# Shaping a minibinder against dihydrofolate reductase

The target was dihydrofolate reductase: MLTIIAAAAENNALGKDNQLVWHLPDDFKRFKSLTSGHYIIMGRKTFESFPKPLPNRTHVIITRQANYEVPEGCVVVSSLQEAIAFCPKEEEVFVIGGGQIYQQAIDLVDKIDLTRVHTTVEADAFFPEINTQKWELVFEEFHSKDEKHNYDFTFLTYIKK

The starting design was a 77-residue minibinder: QFANFSQRERYILLALLLDEAGITKITDKIMDIAFKYAKKLQKKLSKLDADDPELSEKIQKTFEDVVKEFIDEVKKQ

Computed backbone of the complex, before any changes:
Amino acid sequence: MLTIIAAAAENNALGKDNQLVWHLPDDFKRFKSLTSGHYIIMGRKTFESFPKPLPNRTHVIITRQANYEVPEGCVVVSSLQEAIAFCPKEEEVFVIGGGQIYQQAIDLVDKIDLTRVHTTVEADAFFPEINTQKWELVFEEFHSKDEKHNYDFTFLTYIKK
Amino acid sequence: QFANFSQRERYILLALLLDEAGITKITDKIMDIAFKYAKKLQKKLSKLDADDPELSEKIQKTFEDVVKEFIDEVKKQ
């Protein structure tokens, strides 16, 4: 099972220039819970934002840079197709970004786990539009803002029709 | 500039802070502190020079310094 996991605003914004726009502890808890113990596929720029690899995950990094050095236990591949071929077929595998990797992956994944953050923000990276002719919404759970969450948000799960 | 951080990458930093501090029970207060220090870490890392020959060592030092501050703040709770 190949799954995109992402959080995006109403305008599909992923983020801009290190600005934190939303504070959603429950979305963080969900990300941590879902990805623990799994293979995680990411672009080089996303991996370079890590001071060190996450515990209990296998990191698969996509780059075309020659001789790209990675810590022990991390895997370097040259394309998203190669990343998919490397990962175990009998386990859930997560694509965690960034924006360019999401654009490539959306036509290849089996499932989309999207947190829709109910606001509009300026961004320089965007999640791809979800074609409802290809994708069926199968789970929807709304969460209202509260003292710990500064925006309303909805957990959405799409499966390929 | 070293890195542009989206919300997802900030969650990565947050998970690393909690892990390095050995935190297994995440209270609301600890979560608030963790978000504060993940933001601080992100800002410090984003200011590093991507062409610095010592970039890897500076990333690690920055992470270690922020982790120490985070642990100290959590212990005050």

Every structure and binding outcome described here was computed rather than measured.

## Helix 2 and the target's Pro25 patch

The first variant combined M31H and L45K in the binder's helix 2, and the pair was predicted to be highly unfavorable to binding. Met31 had rested against the target's Pro25, Phe28 and Lys29, while Leu45 only grazed its Ser49 and Pro51. The variant could not be placed reliably on the target. Losing a flexible, nonpolar methionine was a plausible cause, but either replacement could have been responsible. The starting design remained the parent, the design on which new variants were built.

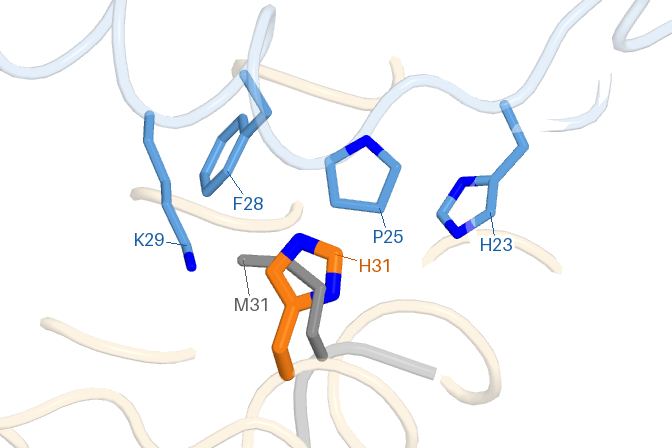
M31H beside the target's His23, Pro25, Phe28 and Lys29, with the old side chain in gray, the new one in orange and target residues in blue. Dashes in these pictures mark polar contacts in a single prediction; the text follows the consensus of the predictions, so the two can differ.

The F35R variant, also in helix 2, was predicted to bind the target far more weakly. The binder's Phe35 had lain against the target's His23 and Pro25, and with arginine there, no dependable binding pose emerged. A long, positively charged side chain was probably a poor match for this patch.

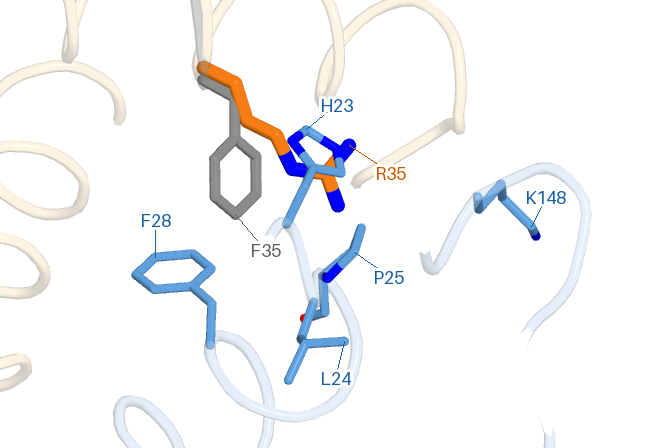
F35R, with the variant laid onto the parent's pose, near the target's His23, Pro25 and Lys148.

Against the parent, the variant carrying R10M in helix 1 and F35N in helix 2 lost heavily on predicted affinity. Arg10 had hydrogen-bonded to the backbone of the target's Asn18 and leaned on its Leu20. Asparagine may have been too short and polar to stand in for Phe35, but with paired replacements and no trustworthy pose, the cause stayed open.

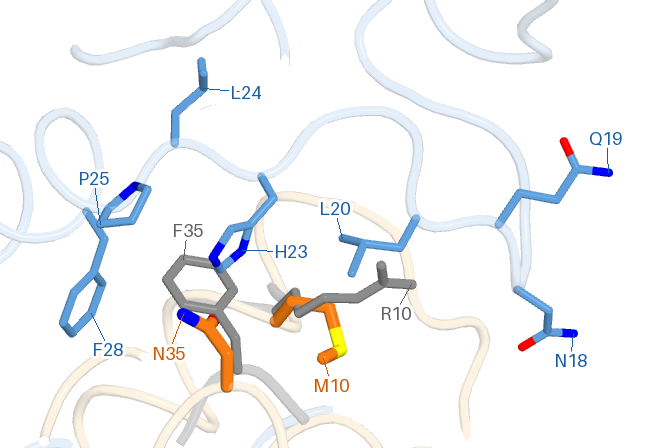
F35N and R10M with the target's Asn18, Leu20, His23 and Pro25.

## Helix 1 and its surroundings

With E9Q in helix 1, the binder's engagement with the target was predicted to be enhanced. Glu9 had touched and hydrogen-bonded to the target's Thr46, whereas Gln9 settled against its Ser49 and bonded to that residue's backbone. Glutamine has nearly the shape of glutamate, but it is neutral and can donate hydrogen bonds, which may have suited this site. The gain came even though the binder's Ala3 and Gln42 each lost a hydrogen bond to the target's Asn18. This variant became the parent.

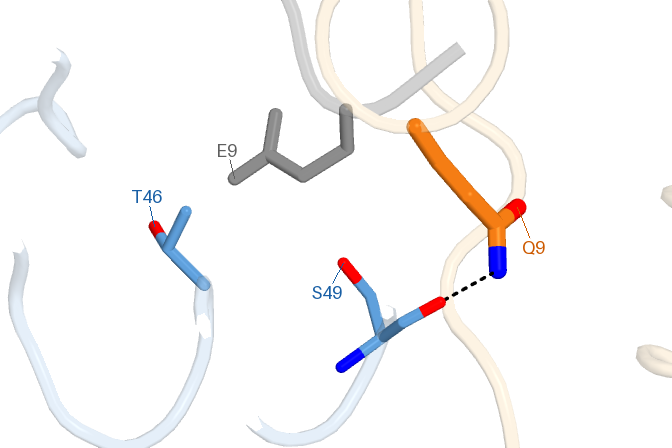
E9Q beside the target's Thr46 and Ser49.

Placed together in the parent's helix 1, R8M and I12V appeared favorable to binding in the predictions. Arg8 had hydrogen-bonded to the target's Tyr102 and the backbones of its Ile5 and Ile96. Met8 gave up those bonds but kept contact with the target's Phe31 and Ile96. Val12 stayed against the target's Phe50 and Leu54, though it no longer reached Phe31. A neutral side chain may have been easier to bury than arginine among such hydrophobic neighbors, but neither replacement was tested alone. Both were carried forward.

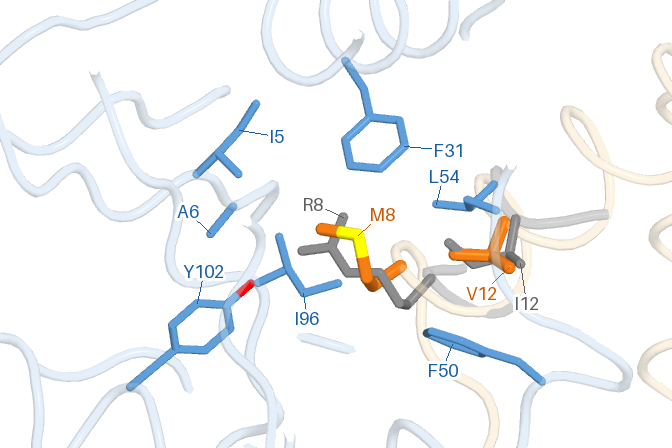
R8M and I12V among the target's Ile5, Phe31, Phe50, Leu54, Ile96 and Tyr102.

All told, the K39D variant was expected to bind the target more weakly. Neither lysine nor aspartate at this helix 2 position made lasting contact with the target, so the contacts did not explain the loss. Reversing the charge may have altered longer-range electrostatics or the binder's own helix.

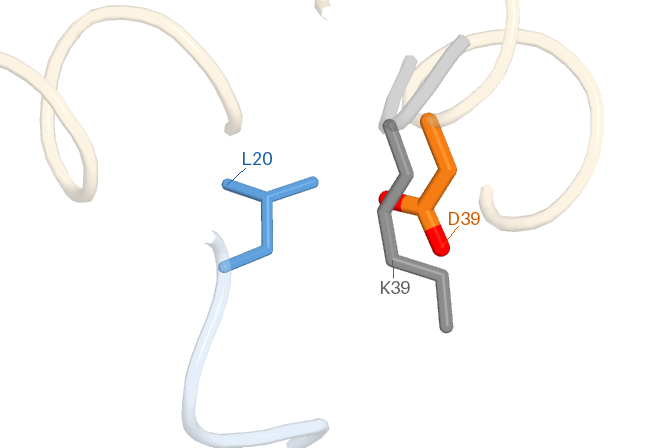
K39D shown with the target's Leu20.

The F2M variant, altered in the loop before helix 1, roughly tied with the parent on predicted affinity. Phe2 had touched the target's Ser49, while Met2 found no consistent partner, suggesting that the ring's contact contributed little. The parent was kept.

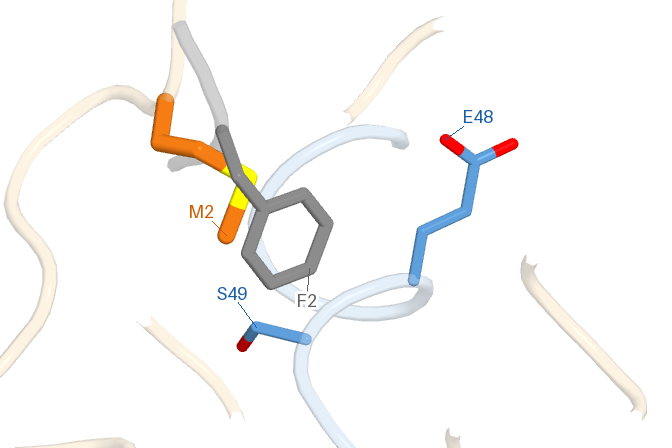
F2M near the target's Glu48 and Ser49.

When the binder took on Q7V in helix 1, its modelled engagement was essentially preserved. Val7 lost glutamine's hydrogen bond to the target's Trp22, but still nestled against that residue and Leu20 and also reached the target's Ala7. The added nonpolar contact may have offset the missing bond. The replacement was not adopted.

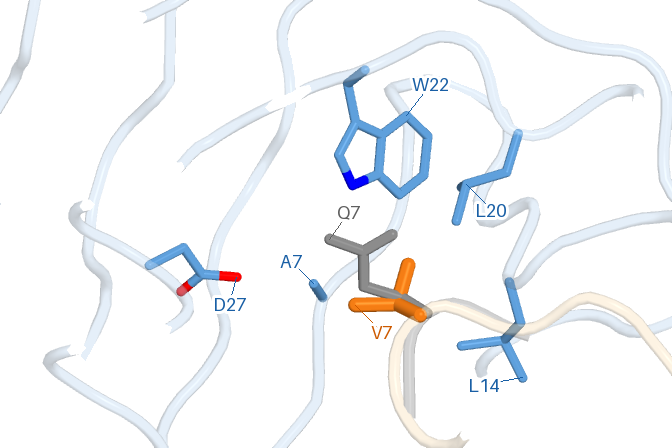
Q7V among the target's Ala7, Leu20 and Trp22.

## The target's Lys52 loop and Phe28 helix

Introducing L16F in helix 1 and F63R in helix 3 was predicted to be strongly unfavorable to binding. Leu16 and Phe63 had both pressed against the target's Pro51 and Lys52, with Leu16 also meeting its Leu54. The variant's position on the target was too uncertain to interpret. A bulkier ring could have crowded the loop, or the arginine could have repelled the target's Lys52.

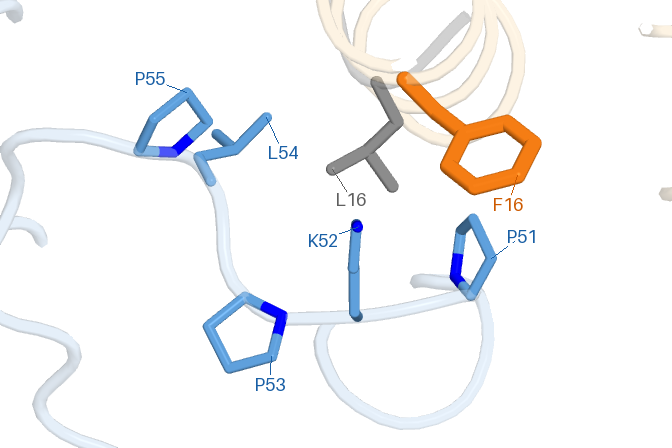
L16F beside the target's loop from Pro51 to Pro55.

On balance, the variant with A15E in helix 1 and F35M in helix 2 was computed to bind about as well as the parent. Ala15 had touched only the target's Phe28. Glu15 kept that contact, reached the target's Lys32 and Leu54, and formed a salt bridge with its Arg57. Met35 covered the target's His23 and Pro25 as phenylalanine had. The cost of stripping water from glutamate may have cancelled its new contacts, or the replacements may have offset each other. Neither was kept.

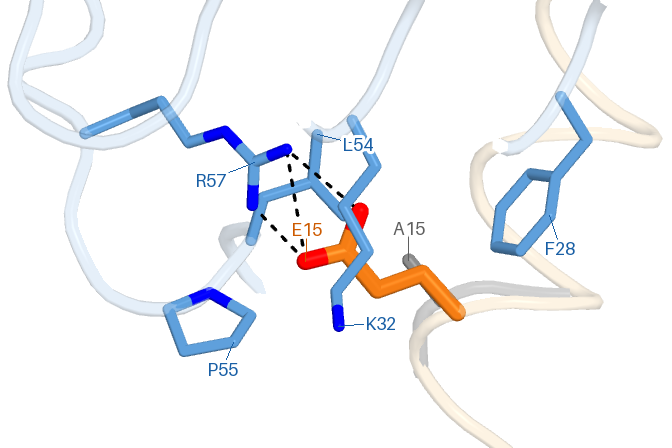
A15E with the target's Phe28, Lys32, Leu54 and Arg57.

Compared with the parent, the variant pairing F5I in the opening loop with R10M came out about level on predicted affinity. Phe5 had rested on the target's Asn18, whereas Ile5 met its Ser49. Met10 stayed against the target's Leu20 but lacked the hydrogen bond that Arg10 made to that residue's backbone in this parent. Arginine thus seemed dispensable, hinting that F35N had driven the earlier loss, albeit in a different parent. The pair was not carried forward.

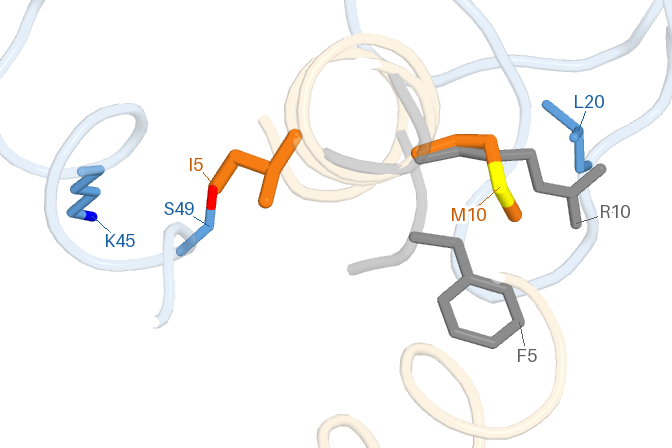
F5I and R10M near the target's Leu20, Lys45 and Ser49, with the parent laid onto the variant's pose.

With E20K in helix 1 and M31H in helix 2, engagement was expected to be severely impaired. Glu20 had formed a salt bridge with the target's Lys52, and Lys20 put a positive charge beside that same lysine. His31 still touched the target's Pro25 but lost methionine's contacts with its Phe28 and Lys29. Both repulsion and poorer packing could have contributed. M31H had now featured in two large losses, though each time with another replacement.

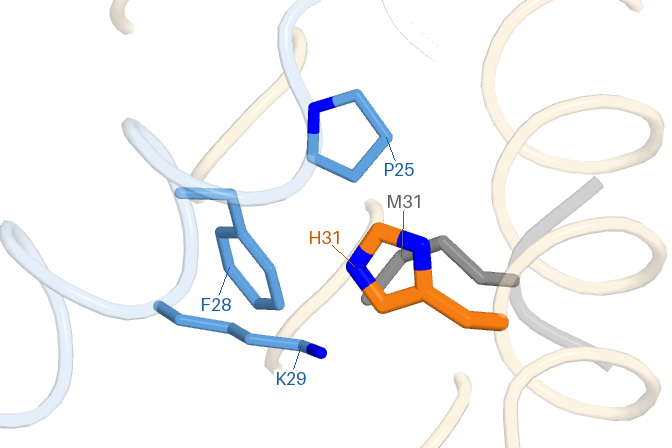
M31H beside the target's Pro25, Phe28 and Lys29.

In the predictions, F2H in the opening loop and Y11T in helix 1 together seemed unfavorable to binding. Tyr11 had hydrogen-bonded to the target's Asp27 and fitted against its Asp27, Phe28 and Phe31, while the much shorter Thr11 retained only Phe31. His2 left the target's Ser49 and merely brushed its Asp17 and Asp124. Since F2M had shed the same serine contact without evident cost, the missing tyrosine was the likelier cause.

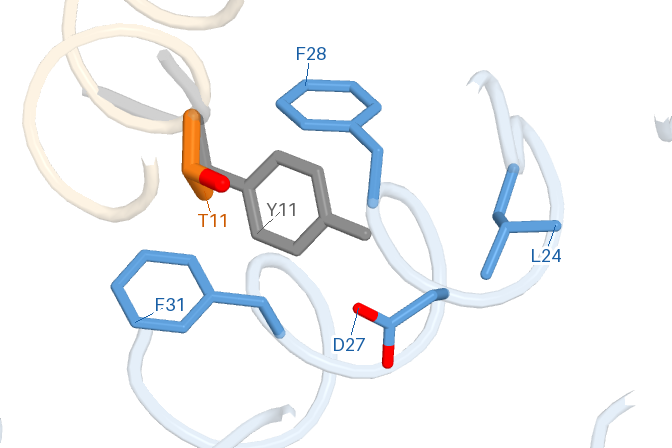
Y11T with the target's Leu24, Asp27, Phe28 and Phe31.

Overall, the variant with D19L in helix 1 and F63I in helix 3 was predicted to bind much more weakly. Asp19 had sat against the target's Pro55, and Phe63 against its Pro51 and Lys52. No convincing complex was obtained. Aromatic rings often stack well on proline, which might explain why both variants lacking Phe63 fared badly, although neither isolated that change.

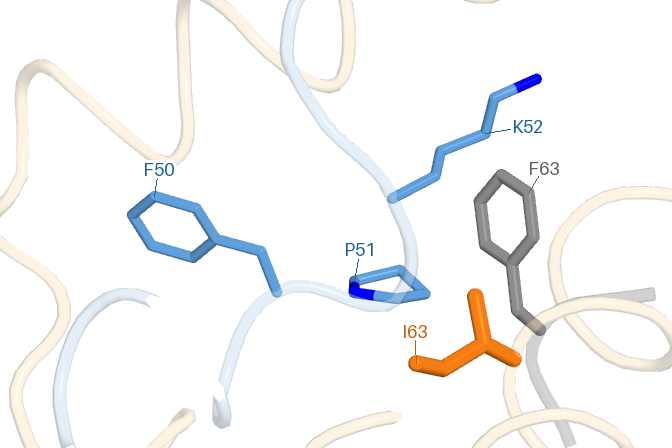
F63I, with the variant laid onto the parent's pose, beside the target's Phe50, Pro51 and Lys52.

## Around the target's Ser49

Against the parent, the Q9M variant lost on predicted affinity. Met9 in helix 1 touched the target's Ser49 and Phe50, but lacked glutamine's hydrogen bond to the Ser49 backbone. Taken with E9Q, this suggested that the site preferred a neutral, polar side chain to either a negative or a nonpolar one.

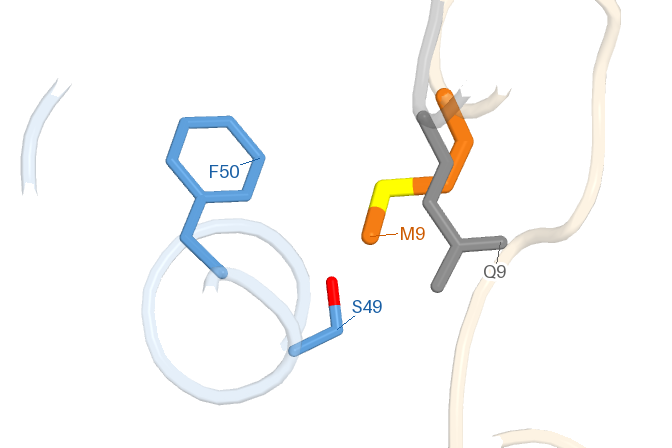
Q9M beside the target's Ser49 and Phe50.

Once the binder took on F2L in the opening loop and L16Y in helix 1, its computed engagement was greatly impaired. Leu16 had spanned the target's Pro51, Lys52 and Leu54, but Tyr16 met only Lys52, and the binder's Glu20 lost its salt bridge to that lysine. Leu2 had no stable partner, much like the tolerated Met2. Suspicion therefore fell on position 16, where an aromatic ring had again accompanied a large loss, perhaps because it fitted the target's loop poorly.

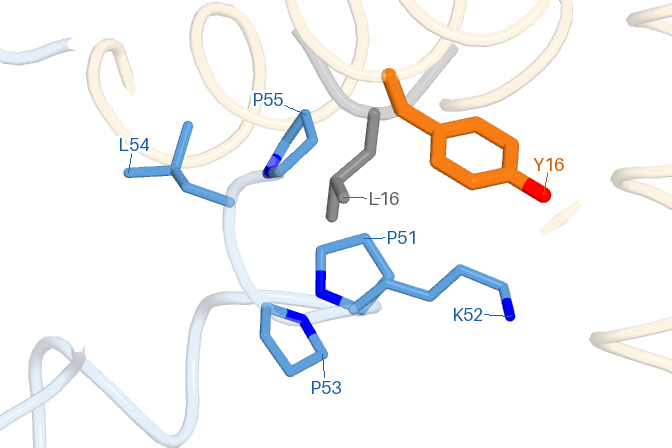
L16Y with the target's Pro51, Lys52, Pro53, Leu54 and Pro55.

Placed in the parent, F5Q in the opening loop and F35Q in helix 2 seemed largely inconsequential for predicted binding. Gln5 traded phenylalanine's contact with the target's Asn18 for its Leu14 and Tyr102, hydrogen-bonding to that tyrosine and to the target's Ile96 backbone. Gln35 only skimmed the target's His23, Leu24 and Pro25. Gains at one site may have balanced losses at the other, or glutamine may simply have been tolerated at both. The parent stayed unchanged.

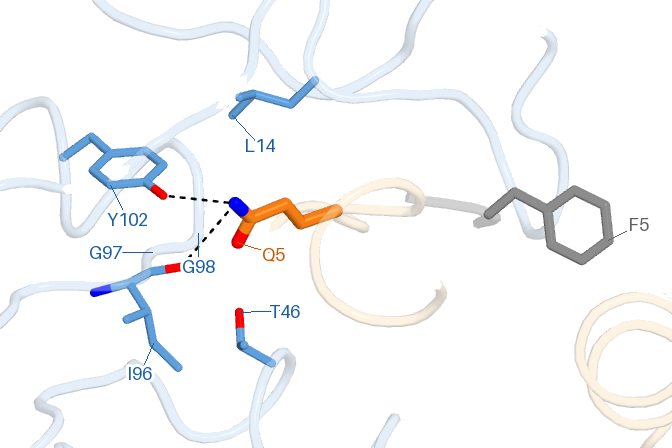
F5Q near the target's Leu14, Ile96 and Tyr102, with the parent laid onto the variant's pose.

All told, the variant with Q42A and L45I in helix 2 was predicted to bind the target more strongly. Direct contacts did not explain why: neither Gln42 nor Ala42 engaged the target consistently, and Ile45 grazed the target's Ser49 just as leucine had. Elsewhere, the binder's Asn4, Phe5 and Gln7 gained contacts with the target's Lys16, Ser49 and Ala7, respectively. Its Gln7 and Gln9 lost hydrogen bonds to the target's Trp22 side chain and Ser49 backbone, and its Met8 left the target's Ile96. The pair may have subtly changed how the binder sat, and both replacements were kept.

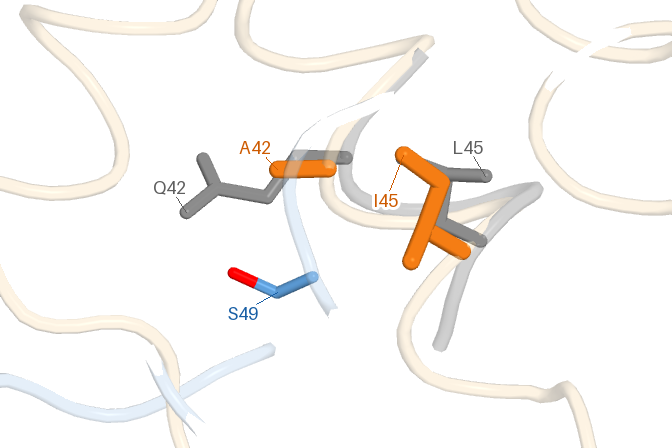
L45I and Q42A shown with the target's Ser49.

## The whole interface

The best design carried R8M, E9Q, I12V, Q42A and L45I, and was predicted to bind far better than the starting design, with a confidently modelled interface.

Its sequence was: QFANFSQMQRYVLLALLLDEAGITKITDKIMDIAFKYAKKLAKKISKLDADDPELSEKIQKTFEDVVKEFIDEVKKQ

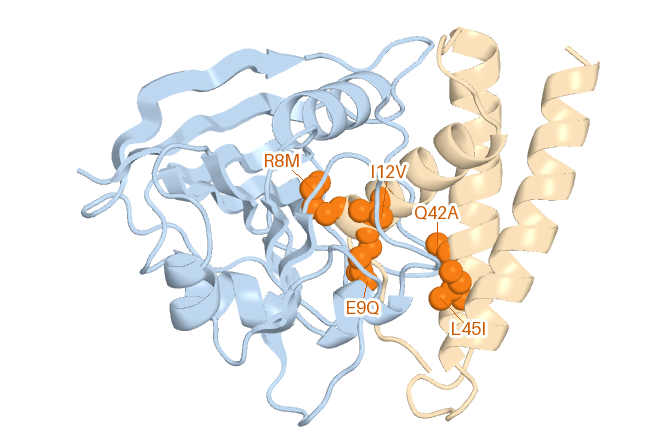
The final complex, with the target in pale blue, the binder in pale orange and the side chains that differ from the start as orange spheres.

The predictions favored an interface carried by a largely nonpolar face of helix 1. The binder's Met8 and Val12, adopted together, lay against the target's Phe31, and Leu14, Ala15 and Leu18 surrounded its Phe28. Position 16 appeared to suit leucine better than an aromatic ring. The favored polar residues had specific partners: a neutral Gln9 for the target's Ser49, Tyr11 for its Asp27 and an acidic Glu20 for its Lys52.

On the flanks, the predictions supported keeping the binder's flexible Met31 and an uncharged residue such as Phe35 over the target's Pro25, and its aromatic Phe63 against the target's Pro51. The binder's Ala42 and Ile45 helped as a pair, apparently indirectly, while positions 2, 5, 7, 10 and 15 showed room for change.

The clearest things to avoid, each isolated by a single replacement, were arginine at binder position 35, aspartate at 39, and glutamate or methionine at 9. Paired replacements argued more tentatively against shortening Tyr11, enlarging Leu16, putting histidine at 31 or asparagine at 35, giving up Phe63, or bringing a positive charge close to the target's Lys52.